Designing an antibody against an HTH cro/C1-type domain

The binder, an antibody Fv, covers a mostly helical surface and a short connecting loop on an HTH cro/C1-type domain-containing protein from Eubacteriales. All structures and binding effects here are model predictions, and experiments might show otherwise.

Target: MTSKSLLVVSAEKVQIKMAEHCMNPYDLCSKAGISSPSYQRIIKTGNCKISTLGKIAKALDVPVTDIIQEAIAIADNGN

Starting design: VH: EVQLVESGGGLVQPGGSLRLSCAASGYINELILINWVRQAPGKGLEWVGMISPSRGTRRYNQKFKDRFTISVDKSKNTLYLQMNSLRAEDTAVYYCARRKLLKNFFIFEYWGQGTLVTVSS VL: DIQMTQSPSSLSASVGDRVTITCRASKTINNYLAWYQQKPGKAPKLLIYSESIKQSGVPSRFSGSGSGTDFTLTISSLQPEDFATYYCQQAYIIPSTFGQGTKVEIK

Modelled complex:
Amino acid sequence: MTSKSLLVVSAEKVQIKMAEHCMNPYDLCSKAGISSPSYQRIIKTGNCKISTLGKIAKALDVPVTDIIQEAIAIADNGN
Amino acid sequence: EVQLVESGGGLVQPGGSLRLSCAASGYINELILINWVRQAPGKGLEWVGMISPSRGTRRYNQKFKDRFTISVDKSKNTLYLQMNSLRAEDTAVYYCARRKLLKNFFIFEYWGQGTLVTVSS
Amino acid sequence: DIQMTQSPSSLSASVGDRVTITCRASKTINNYLAWYQQKPGKAPKLLIYSESIKQSGVPSRFSGSGSGTDFTLTISSLQPEDFATYYCQQAYIIPSTFGQGTKVEIK
């Protein structure tokens, strides 16, 4: 089975969780220990290191699976 | 579209208290983030604080933290701003405004009509 | 806190004029900048978010630009309904802060 299993951060899910915690971008960066440029890149592209993804998930008090895109879980081509 | 209606404004003496209401026309838990913003007569806008209705999480402008409290009553579909130890400089129109996620950015998409608070002897 | 400074505080213009309003943040706010229009006795209305993205229903004559600390709202051909006060707002750090406003008046 050929997989499109590259996991990327969902900007939408991250921003919804930030709002639920009353966080603006500065708050997330500060609590997660990530730089503002890294946050901007992650929101724009979805790409980040696994360790950075973990920092964001921890700052939002959610499992990593709550803030990634479900590209493979959205199996509309015979999966 | 969910409408927000403020009420409870009026005249109050310095040192007094007042509770403002922000009633939602739709389900308040479907609103991710709601803010209170005020505007003194002839002046600019000032952010007071915010609440996530579903989570109950709150954040305040530190200027008001000890005197103002935001709460939600889900059964009445209403938010409240409790204001204590009021001063003349608290005279303003108070708005509740919701934020909505649009293209990965939370914005103040809808504002209520405002309610006037006058703090005067 | 991040201070937002608008320029000018007021201006007079005629219908058809090109109007430019600036907003400067005391620290970088990246693109977390919004513009609002407020008419007397009314609540503010969102015009522009993410520095340059127009809200639905906003006329094409409105545009936003800039980045980091310096931002501009432009009205390419002023219309009678555009006479109002305009505010910028940063949504990068709490407390969220507004510029002091720019009043656009008929000449």

Residues are numbered sequentially along each chain, not by an antibody scheme. At the outset, the heavy-chain loops lie along target E12 to C22 and reach D27, while the light-chain loops meet N24 to Y26, S36 and Q40. The starting design is the first running best.

1. Problem: What does heavy-chain S52Y do in CDR-H2? Solution: The variant is far less likely to bind, by the model. Serine sits against target E20, and with tyrosine no reliable complex emerges. The ring may be too bulky for this spot.

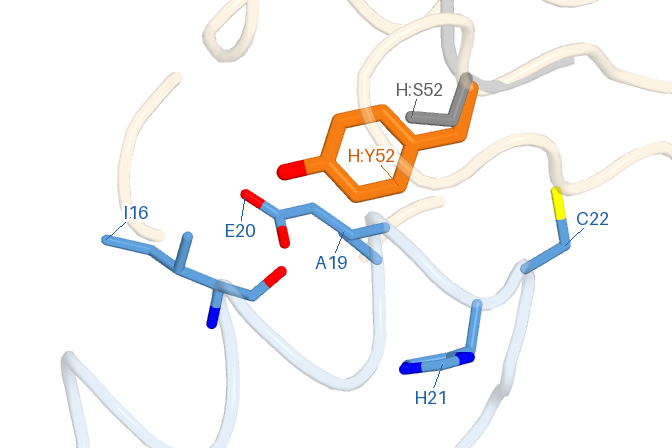
Heavy-chain S52Y is overlaid on the earlier pose near target E20, with the old side chain gray, the new one orange and target residues blue. Each close-up shows one of several predicted models, with close polar atoms joined by dashes; only those that persist from model to model count as bonds in the text.

2. Problem: How do heavy-chain L33G and R59Q fare together? Solution: The pair is computed to be strongly unfavorable. L33 touches target A19, while R59 hydrogen-bonds to the C22 backbone and forms a salt bridge with D27. Glycine removes a hydrophobic side chain and glutamine a charge. Either could matter, and the variant's placement is too uncertain to tell.

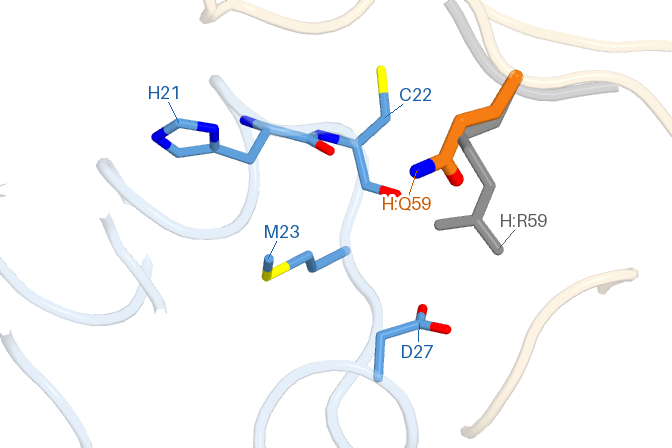
Heavy-chain R59Q is overlaid on the earlier pose near target C22 and D27.

3. Problem: What follows from heavy-chain M50F with light-chain I93V? Solution: The variant is predicted to bind far more weakly. M50 rests against target C22 and I93 against Y26, but the variant has no dependable pose. A rigid ring might crowd C22, or the shorter valine might cover less of Y26.

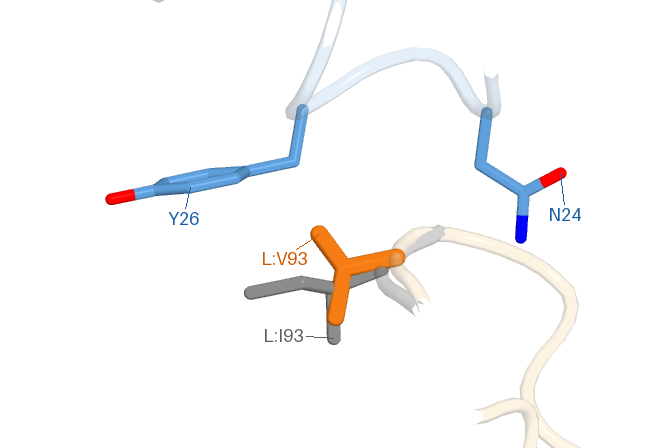
Light-chain I93V is overlaid on the earlier pose near target N24 and Y26.

4. Problem: What about heavy-chain N104G with light-chain Y92L? Solution: A much weaker binder is expected, and the model cannot place it with confidence. N104 only grazes target A11 and Q15, whereas Y92 lies against P25 and Y26 and hydrogen-bonds to S36 and the Y26 backbone. Losing the ring is a plausible cause, though glycine could also loosen CDR-H3.

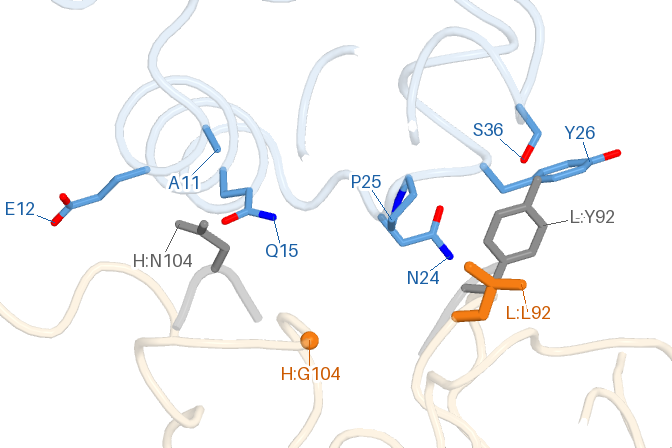
Light-chain Y92L and heavy-chain N104G are shown with target Q15, P25, Y26 and S36.

5. Problem: How does heavy-chain F106W affect CDR-H3? Solution: This variant is predicted to bind far more tightly and becomes the running best. Phenylalanine touches target Q15, I16 and A19. Tryptophan keeps Q15, reaches M18, M23, N24 and P25, and hydrogen-bonds to N24 and the M23 backbone. Heavy-chain F105 takes over I16 and A19, and L102 meets target E12. The larger ring system seems to bridge helix and loop while its neighbors settle along the helix.

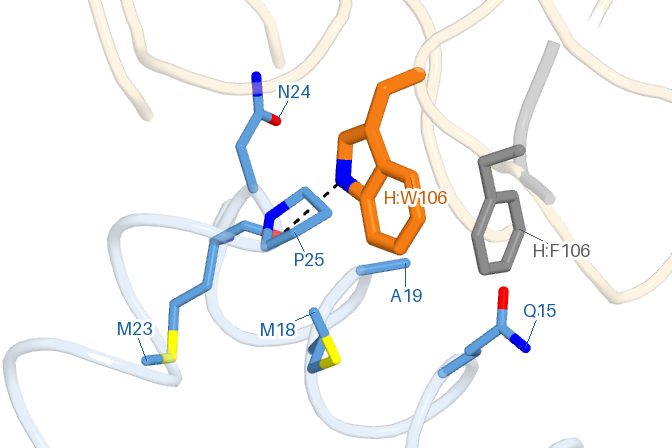
Heavy-chain F106W is shown near target Q15, M18 and M23 to P25, with the old binder overlaid on the new pose.

6. Problem: What happens with heavy-chain S52G and W106F? Solution: By the model, binding is much less likely, and no trustworthy pose remains. Glycine removes the side chain beside target E20, and phenylalanine undoes the previous change. That reversal probably costs much of the predicted affinity, leaving glycine's share unknown.

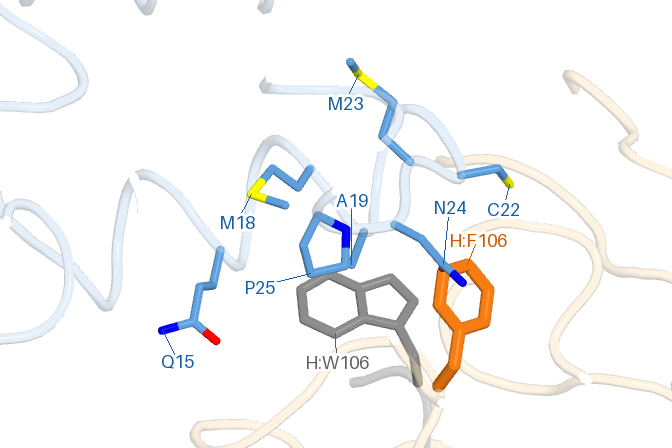
Heavy-chain W106F is overlaid on the earlier pose near target M18 and M23 to P25.

7. Problem: How do heavy-chain K103Q and light-chain Y92R compare with the running best? Solution: They are computed to be highly unfavorable, with no well-defined complex. K103 merely brushes target Q15, while Y92 lies against P25 and Y26. A flexible, charged arginine may suit those rings poorly, but its effect is not isolated.

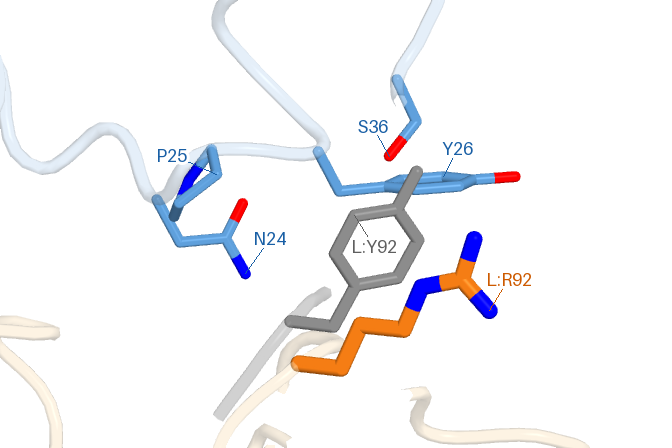
Light-chain Y92R is shown with target P25, Y26 and S36.

8. Problem: What do heavy-chain N104R and F105I do in CDR-H3? Solution: The variant is expected to be a far weaker binder. N104 has a backbone hydrogen bond with target Q15, which arginine only skims. F105 covers Q15, I16 and A19, but isoleucine keeps just A19. Both positions lose some hold on the helix, so either may contribute.

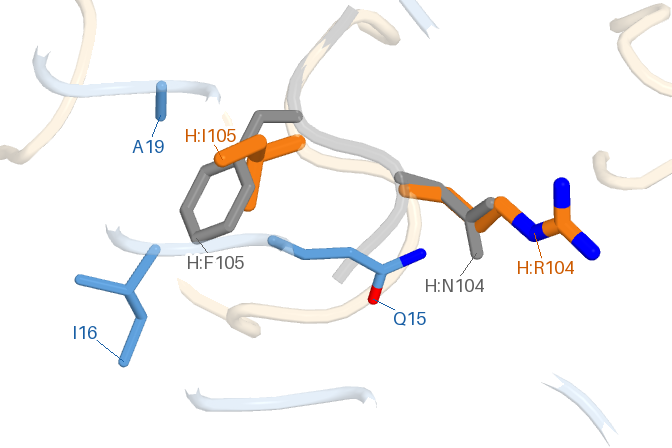
Heavy-chain F105I and N104R are shown with target Q15, I16 and A19.

9. Problem: What comes of pairing heavy-chain S52Y with R55K? Solution: Much weaker binding is predicted. S52 and R55 both touch target E20, R55 through a salt bridge, and neither replacement keeps a stable contact. The binder shifts, and heavy-chain L102 and N104 lose their contacts with the helix. Given variant 1, tyrosine is the likelier cause.

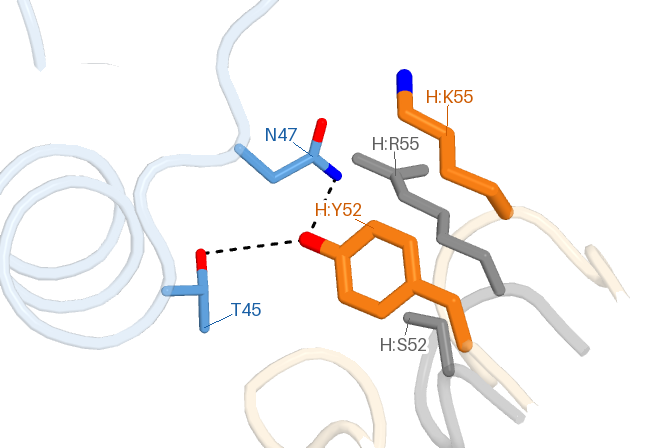
Heavy-chain S52Y and R55K are shown with target T45 and N47, with the old binder overlaid on the new pose.

10. Problem: What comes of pairing heavy-chain R55K with light-chain N30F? Solution: The variant is expected to be a stronger binder and becomes the running best. K55 still touches target E20 without the salt bridge, and the close approach to like-charged K17 is gone. N30 hydrogen-bonds to target S36 and touches Q40, whereas F30 spreads across S36, P37 and Q40. Light-chain Y92 also settles against S36. Ring stacking on proline and reduced repulsion could both help, and neither change is tested alone.

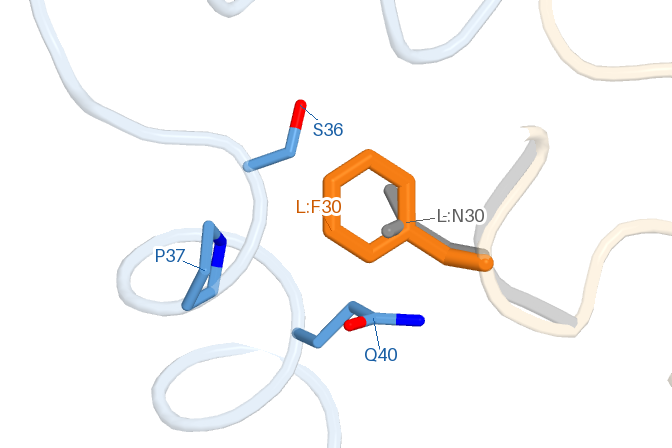
Light-chain N30F is shown with target S36, P37 and Q40.

11. Problem: How does light-chain S96Y fare in CDR-L3? Solution: It is computed to be unfavorable. Serine has no lasting target contact. Tyrosine reaches target N24, but light-chain I94 loses that same residue, so the ring seems only to displace a neighbor.

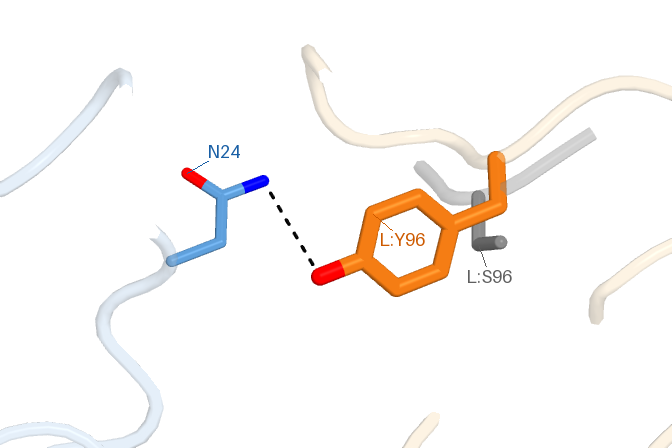
Light-chain S96Y is shown with target N24.

12. Problem: What does heavy-chain W106Y do? Solution: The variant is less likely to bind, by the model. In the running best, tryptophan spans target Q15, M18, N24 and P25. Tyrosine touches only M23 and N24, hydrogen-bonding to their backbone, while heavy-chain L102 loses target E12 and N104 its bond with Q15. Broad coverage appears to matter more here than hydrogen bonds.

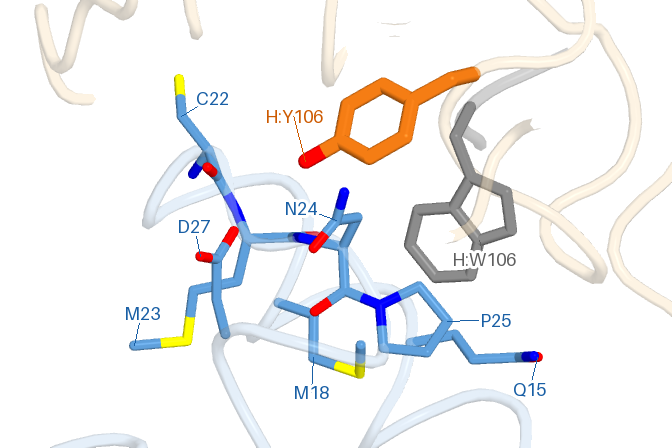
Heavy-chain W106Y is shown with target Q15, M18 and M23 to P25.

13. Problem: What is the effect of light-chain Y92F? Solution: Predicted binding is about the same, and the running best stays. Phenylalanine keeps the contacts with target P25, Y26 and S36 and the backbone hydrogen bond with Y26. The hydroxyl appears dispensable.

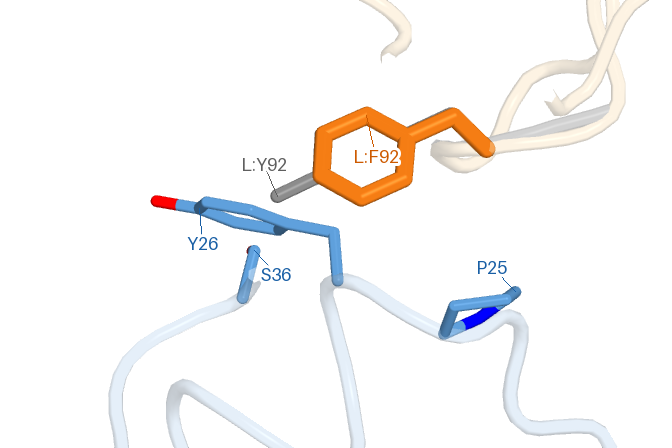
Light-chain Y92F is shown with target P25, Y26 and S36.

14. Problem: How does light-chain E51A play out in CDR-L2? Solution: It is computed to be roughly neutral and is not carried forward. Neither side chain holds a contact with the target, which may be why removing the charge matters little.

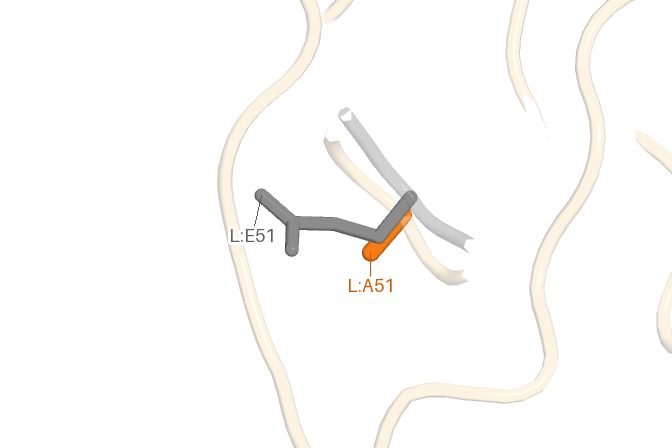
Light-chain E51A is shown with no target residue close enough to draw.

15. Problem: What follows from light-chain Y92V? Solution: The variant is predicted to bind more weakly. Valine keeps the backbone hydrogen bond with target Y26 but gives up the packing against P25, Y26 and S36, and heavy-chain W106 loses target N24. Together with variant 13, this suggests that the aromatic ring is what counts.

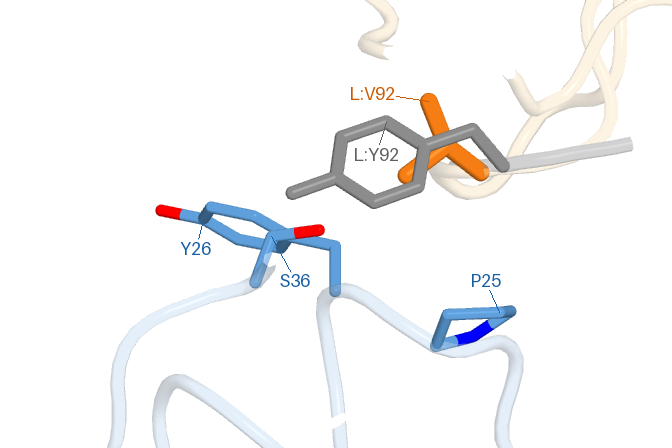
Light-chain Y92V is shown with target P25, Y26 and S36.

16. Problem: What does light-chain I93K do? Solution: A weaker binder is expected. Lysine touches target Y26 just as isoleucine does, so the local contacts do not explain the result. CDR-H3 contacts rearrange: heavy-chain L101 gains target Q15 and W106 gains A19, but L102 loses E12 and I16, and F105 loses Q15.

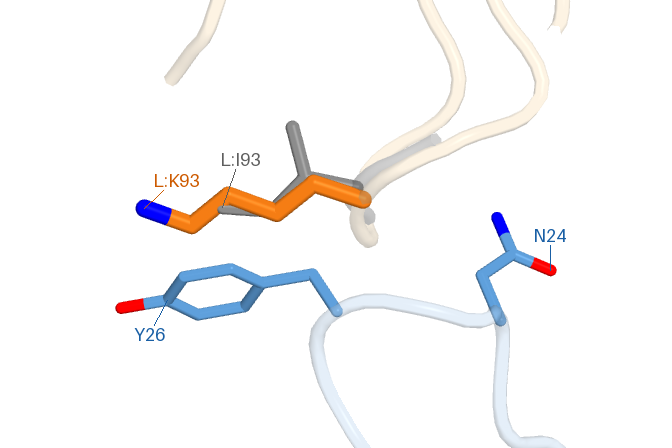
Light-chain I93K is shown with target N24 and Y26.

The overall best is variant 10, carrying heavy-chain F106W and R55K and light-chain N30F. It is predicted to bind far more tightly than the starting design, with a confidently modelled interface.

Final design: VH: EVQLVESGGGLVQPGGSLRLSCAASGYINELILINWVRQAPGKGLEWVGMISPSKGTRRYNQKFKDRFTISVDKSKNTLYLQMNSLRAEDTAVYYCARRKLLKNFWIFEYWGQGTLVTVSS VL: DIQMTQSPSSLSASVGDRVTITCRASKTIFNYLAWYQQKPGKAPKLLIYSESIKQSGVPSRFSGSGSGTDFTLTISSLQPEDFATYYCQQAYIIPSTFGQGTKVEIK

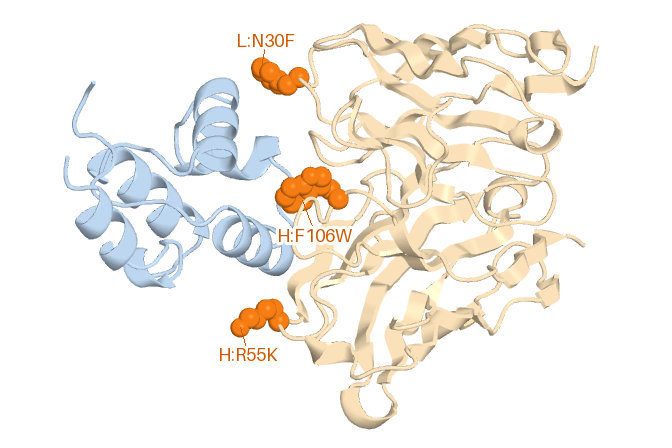
The final complex is shown with the target pale blue, the binder pale orange and the side chains that differ from the start as orange spheres.

For this target, the predictions favor broad aromatic contacts. The clearest preferences are tryptophan at heavy-chain 106, spanning target Q15, M18, N24 and P25, and tyrosine or phenylalanine at light-chain 92, against P25, Y26 and S36. Paired changes give less direct support to heavy-chain F105 and N104 on the helix, light-chain F30 over target P37, and heavy-chain K55 beside target E20.

They also favor keeping the small serine at heavy-chain 52 and the hydrophobic isoleucine at light-chain 93. Heavy-chain L33, M50 and R59, which meet target A19, C22 and D27, seem worth retaining, though none is tested alone. By the model, the changes to avoid are tyrosine at heavy-chain 52 or light-chain 96, a smaller ring at heavy-chain 106, a nonaromatic side chain at light-chain 92 and lysine at light-chain 93.